User: What surface does the binder cover on this target, an N-acetyltransferase from Vibrio?

Target: MDILSAQKEDLFAIYKLENTLFGEHAYPQFFFRQAFDCWGESLLVAKEGKQVAGYILLTTSTNAHQYWIMSLAVDIQHRGKGIARSLLENVIAPLKLGSSVKLTVDPKNQPALSLYLSLGFKTLEEEAHYFGDEESRLVMELVK

Starting binder, a 75-residue minibinder: MTDEEMIRLFPDPFERVQLRALFRHMNPEQKEEFLEEFERMSEKDQRSIVENPERFFRFLARFMKKFGLEDELFD

Model: It covers a helix-and-loop stretch from the target's Glu18 to Trp39, strand residues such as Trp68 and Met70, and the segment around Glu127 and Tyr130, a surface mixing aromatic and acidic side chains. Every structure and effect on binding here is a computational prediction, not a measurement.

User: Does changing the binder's aspartate 12 to glutamine make it bind better?

Model: Yes, predicted binding goes up. Asp12, in a loop, rests against the target's Thr62. Gln12 reaches Ser61 as well, and the binder's Pro11 now meets Thr62. A longer, neutral side chain probably fits this small polar patch better. This variant becomes the current lead.

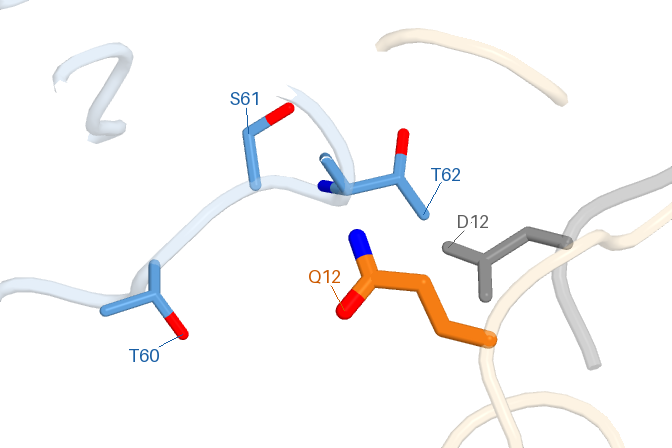
Aspartate 12 to glutamine, with the old side chain in gray, the new one in orange and the target's Thr60, Ser61 and Thr62 in blue. Here and below, any dashes link polar atoms that lie close in one sampled model; the text follows the consensus of the predictions, so the two can differ.

User: How does the alanine 61 to methionine variant compare with the current lead?

Model: It is predicted to bind far more weakly. Ala61, in helix 5, only grazes the target's loop from Glu24 to Pro28. Methionine presses on Tyr27 and Pro28, but the binder's Arg58 loses the target's Phe22 and Ser71, and its Lys65 loses Glu24. The extra bulk seems to push neighboring contacts apart.

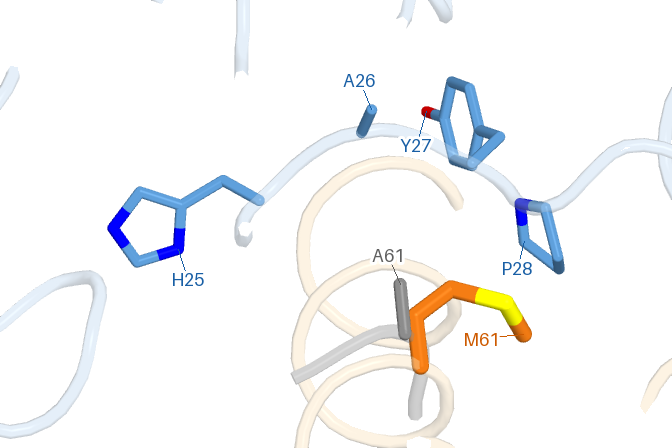
Alanine 61 to methionine, beside the target's His25, Ala26, Tyr27 and Pro28.

User: How is binding affected by arginine 55 to valine?

Model: Negatively, and by a large margin in the prediction. Arg55, in helix 5, forms a salt bridge with the target's Glu127 and both hydrogen-bonds to and lies against Tyr130. Valine keeps only the packing, so losing all those polar contacts at once is the likely cost.

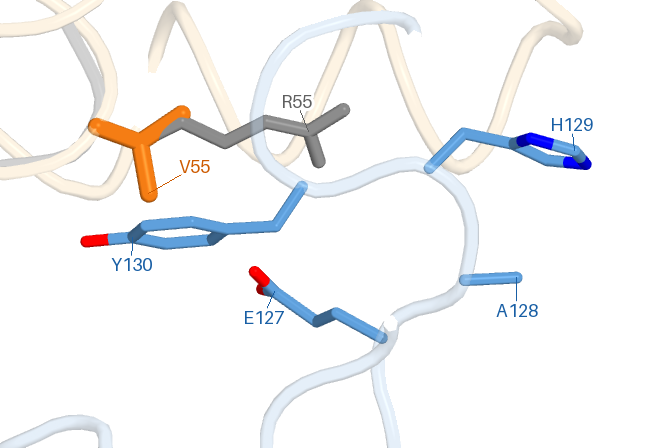
Arginine 55 to valine, near the target's Glu127, His129 and Tyr130.

User: What's the verdict on phenylalanine 14 to tryptophan?

Model: Unfavorable, with weaker binding expected. Either ring sits against the target's Trp39 from helix 2, so the larger one gains no partner, while the binder's Lys65 slips off the target's Ala26. Tryptophan may be too bulky here.

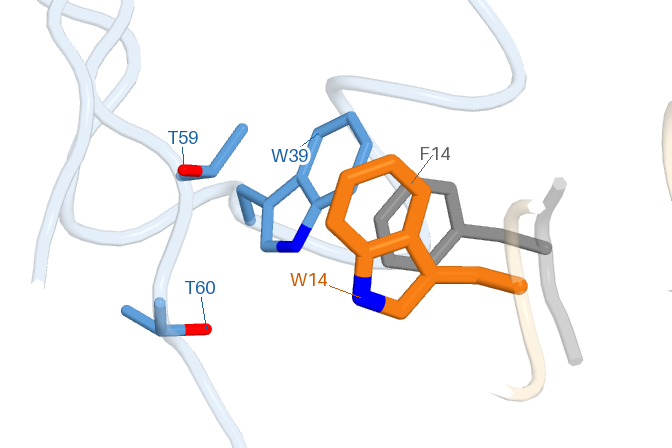
Phenylalanine 14 to tryptophan, with the target's Trp39, Thr59 and Thr60.

User: What follows from arginine 55 to isoleucine?

Model: Decline, as modelled. Like valine, isoleucine stays against the target's Tyr130 but gives up the Glu127 salt bridge and the hydrogen bonds. The drop is smaller than with valine, but a branched hydrocarbon again seems a poor substitute for polar contacts.

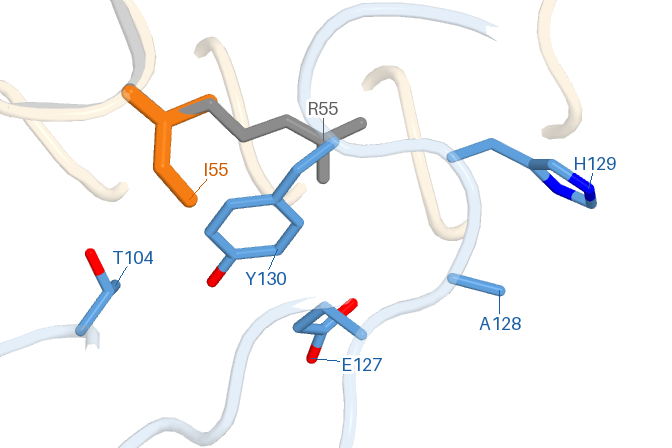
Arginine 55 to isoleucine, near the target's Glu127, His129 and Tyr130.

User: Does phenylalanine 14 to leucine improve binding?

Model: Yes, predicted binding rises sharply. Leucine keeps the contact with the target's Trp39 and adds Gln34. The binder's Gln18 also settles onto the target's Phe30, and its Phe57 onto Trp39. Given the tryptophan result, a smaller hydrophobic side chain plausibly lets the surfaces sit closer. This becomes the current lead, with Gln12 carried forward.

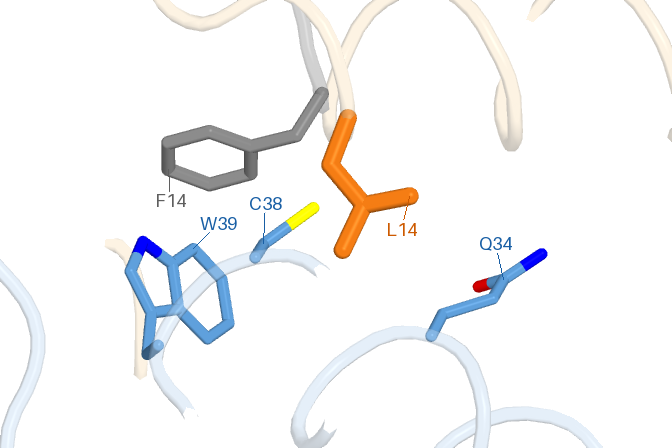
Phenylalanine 14 to leucine, with the target's Gln34, Cys38 and Trp39.

User: How does the leucine 73 to phenylalanine variant compare with the current lead?

Model: It is expected to bind more weakly. Both side chains lean on the target's Phe30 from the binder's tail, and the neighboring Phe74 even gains a contact with the target's Gln29. The contacts don't explain the decline.

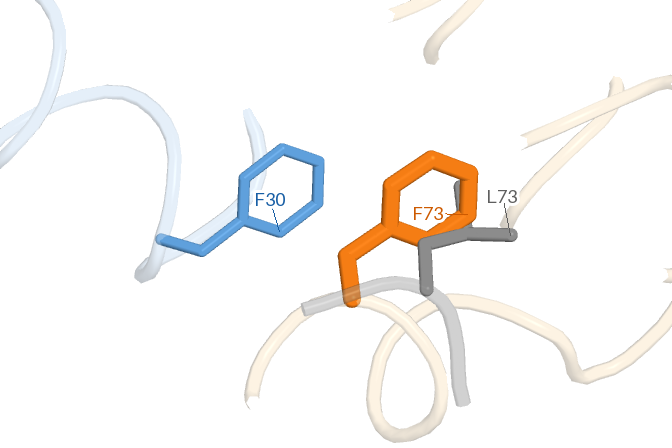
Leucine 73 to phenylalanine, next to the target's Phe30.

User: What does glutamate 15 to isoleucine do to binding?

Model: It greatly reduces predicted binding. Neither residue touches the target consistently, yet nearby contacts change. The binder's Gln12 trades the hydrogen bond it makes to the target's Thr60 backbone in the current lead for packing on Thr62. Leu14 loses the target's Gln34, and Gln18 loses Phe30. Glu15 may help position helix 2.

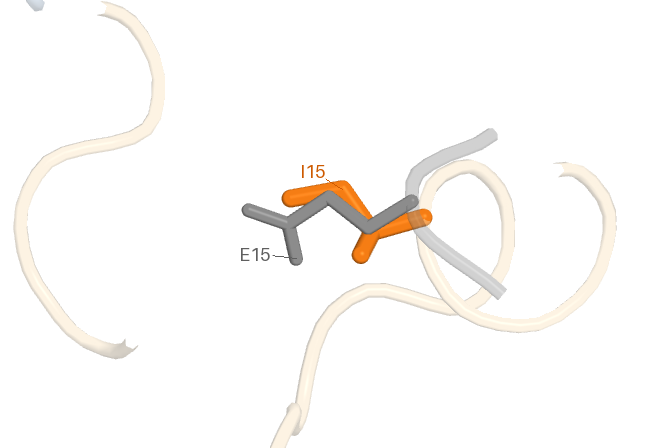
Glutamate 15 to isoleucine, with no target residue close enough to be drawn.

User: What's the verdict on glutamine 18 to asparagine?

Model: Strongly unfavorable, with much weaker binding predicted. The binder's Gln18 lies against the target's Phe30 and hydrogen-bonds to Gln34. Asparagine, one carbon shorter, only brushes Gln34, so reach appears to matter. The binder's Pro13 and Leu14 find new contacts with the target's Thr62 and Thr59, but Pro11, Gln12 and Leu14 lose existing ones.

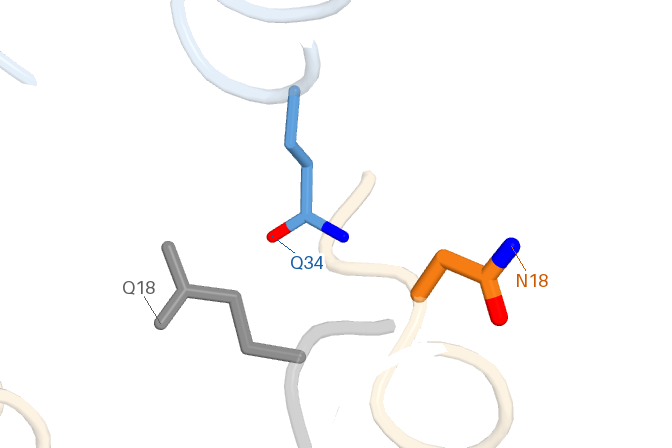
Glutamine 18 to asparagine near the target's Gln34, with the old binder laid onto the new pose.

User: What is the consequence of arginine 55 to lysine?

Model: None, to judge by the prediction. Lysine keeps the salt bridge to the target's Glu127 and the packing on Tyr130. The hydrogen bonds to the His129 and Tyr130 backbone go, as does the one from the binder's Arg62 to the target's Phe131. They appear dispensable while the salt bridge remains. The current lead keeps arginine.

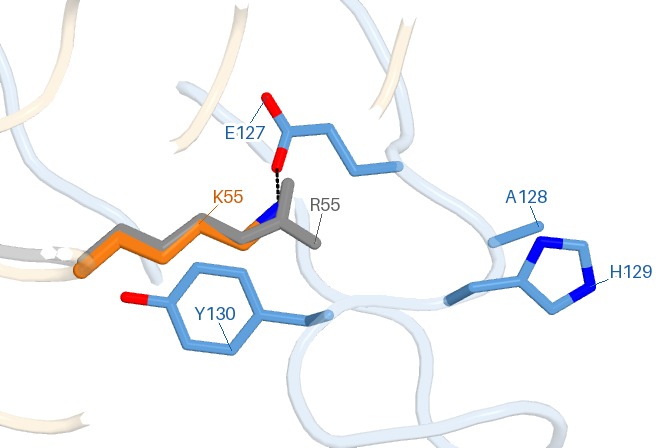
Arginine 55 to lysine, near the target's Glu127, His129 and Tyr130.

User: Does proline 53 to phenylalanine strengthen binding?

Model: No, it is predicted to bind far worse. Pro53, at the start of helix 5, nestles against the target's Trp68 and Met70, while phenylalanine keeps only Met70. The binder's Gln12, Leu14 and Gln18 also lose their contacts with the target's Thr60, Gln34 and Phe30. Proline's compact, rigid ring probably suits both the space and the helix start.

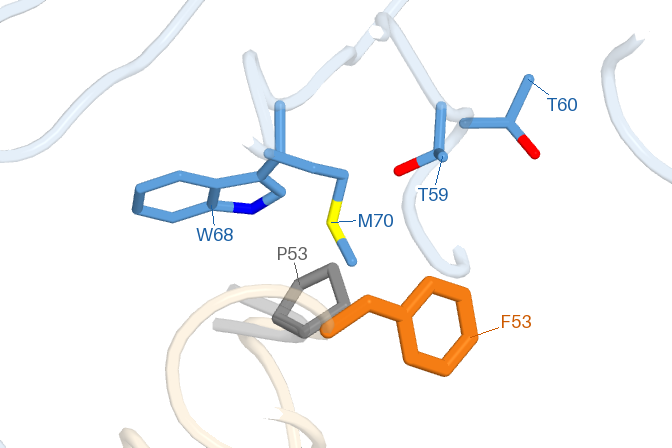
Proline 53 to phenylalanine, with the target's Trp68 and Met70.

User: How does the glutamate 37 to leucine variant compare with the current lead?

Model: Its modelled binding is about the same. Glu37, in helix 3, only skims the target's Gly132, and leucine makes no lasting contact. The binder's Lys65 gains a hydrogen bond to the target's Ala26 backbone, without evident benefit. The edit is not kept.

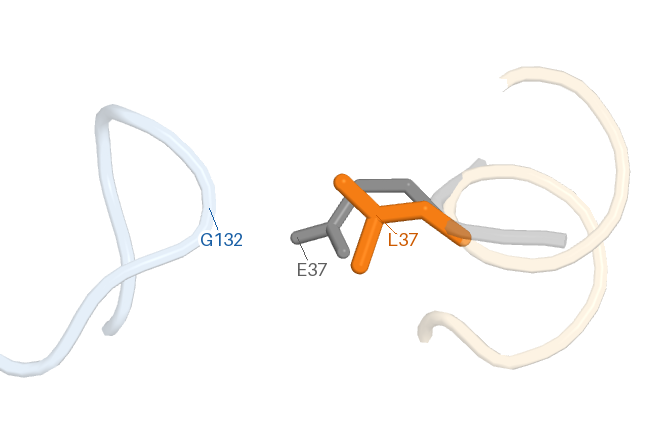
Glutamate 37 to leucine, near the target's Gly132.

User: How is binding affected by arginine 58 to methionine?

Model: Very negatively, in the prediction. Arg58, in helix 5, lies among the target's Phe22, Tyr27 and Phe131, forms a salt bridge with Glu18, and hydrogen-bonds to Ser71 and the backbone of His25 and Met70. Methionine packs against His25, Tyr27 and Phe131 but makes none of those polar links, and the binder's Glu54, Lys65 and Glu70 lose contacts too. The pocket seems to need arginine's charged, hydrogen-bonding tip.

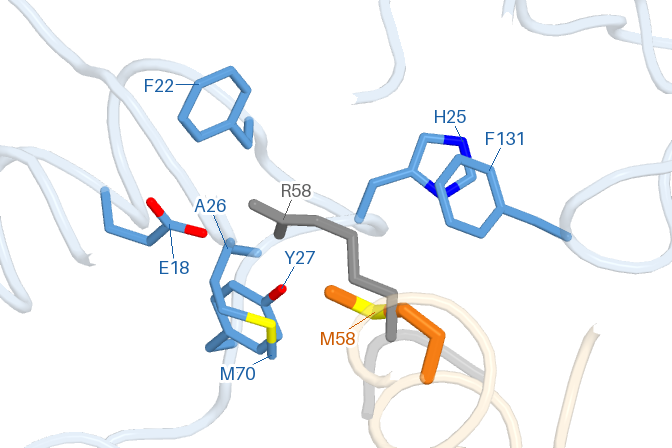
Arginine 58 to methionine, among the target's Glu18, Phe22, His25, Tyr27, Met70 and Phe131.

User: What's the verdict on lysine 65 to glutamate?

Model: Unfavorable, with far weaker binding expected. Lys65, late in helix 5, lies along the target's Glu24 and Ala26, and glutamate keeps only Glu24. Placing a negative charge beside that acidic residue probably causes repulsion.

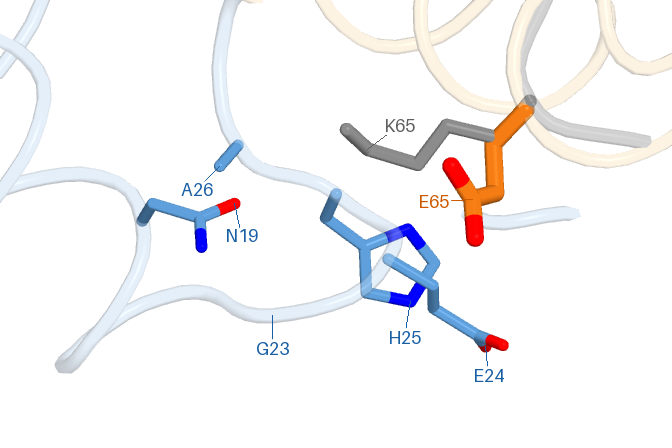
Lysine 65 to glutamate, beside the target's Glu24, His25 and Ala26.

User: What follows from lysine 44 to leucine?

Model: Nothing, as far as predicted binding goes. Lys44, in helix 4, only grazes the target's Glu125 and Glu126, and leucine has no stable contact. Such a glancing approach apparently contributes little, even between opposite charges. The current lead stays.

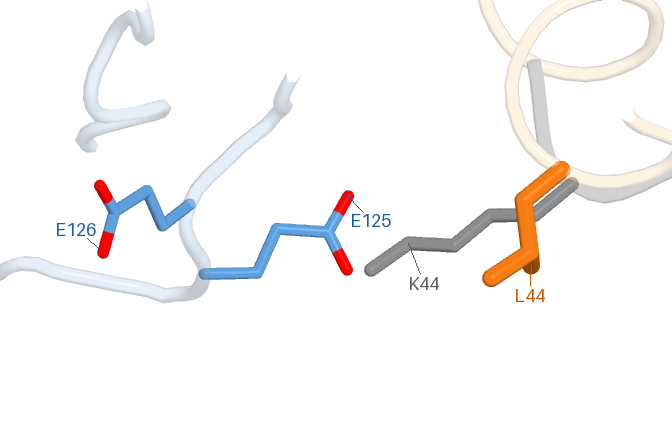
Lysine 44 to leucine, near the target's Glu125 and Glu126.

User: Does arginine 55 to tyrosine make it bind better?

Model: No, predicted binding stays about the same, so arginine remains. Tyrosine loses the salt bridge to the target's Glu127, but keeps the hydrogen bonds to the His129 and Tyr130 backbone and packs against both Tyr130 and Phe131. The binder's Asn52 loses its hydrogen bond to Tyr130. Together with lysine, this suggests that either the salt bridge or backbone bonding with aromatic packing will do. Valine and isoleucine offer neither.

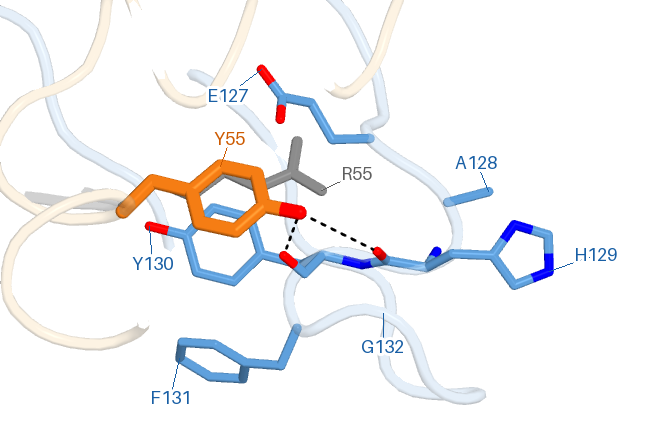
Arginine 55 to tyrosine, with the target's Glu127, His129, Tyr130 and Phe131.

User: How does the arginine 58 to leucine variant compare with the current lead?

Model: It is predicted to bind far more weakly. Leucine touches just the target's Tyr130 and Phe131, giving up the Glu18 salt bridge and all of arginine's hydrogen bonds. The binder shifts, gaining contacts with the target's Ser61 and Trp39 while Gln12, Leu14 and Gln18 lose theirs with Thr60, Gln34 and Phe30. As with methionine, hydrophobic packing seems unable to replace the polar network.

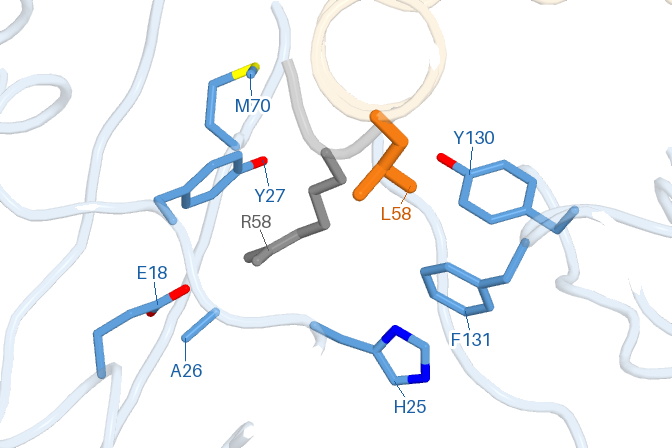
Arginine 58 to leucine, among the target's Glu18, Tyr27, Tyr130 and Phe131.

User: Which design is best overall?

Model: The one combining aspartate 12 to glutamine with phenylalanine 14 to leucine. It is predicted to bind far better than the starting design, with a confidently modelled interface.

Final binder: MTDEEMIRLFPQPLERVQLRALFRHMNPEQKEEFLEEFERMSEKDQRSIVENPERFFRFLARFMKKFGLEDELFD

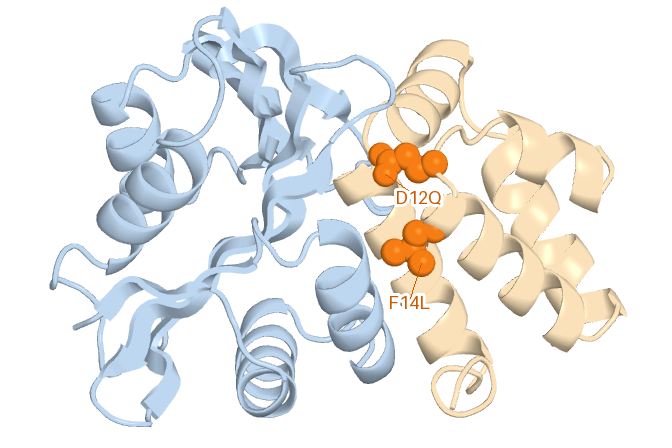
The whole final complex, with the target in pale blue, the binder in pale orange and the side chains that differ from the start as orange spheres.

User: So what does this target want from a binder?

Model: The predictions favor an interface built around helix 5. The binder's Arg58 reaches the target's Glu18 through an aromatic pocket, and position 55 needs a long side chain that makes polar contacts with the target's Glu127 or the backbone around Tyr130, as arginine, lysine and tyrosine do. Position 53 favors proline against the target's Trp68 and Met70, position 61 a small residue, and position 65 lysine beside the target's Glu24. The binder's Glu54 and Phe57 also make extensive contacts, though no variant tests them.

Around helix 2, the predictions favor glutamine at 12, leucine at 14 against the target's Gln34 and Trp39, and glutamine at 18 reaching Phe30 and Gln34. Glu15 is worth keeping despite making no steady contact, while the peripheral positions 37 and 44 tolerate leucine without gain.

They disfavor purely hydrophobic replacements at 55 and 58, extra bulk at 14, 53, 61 and 73, a shorter side chain at 18, and a negative charge at 65.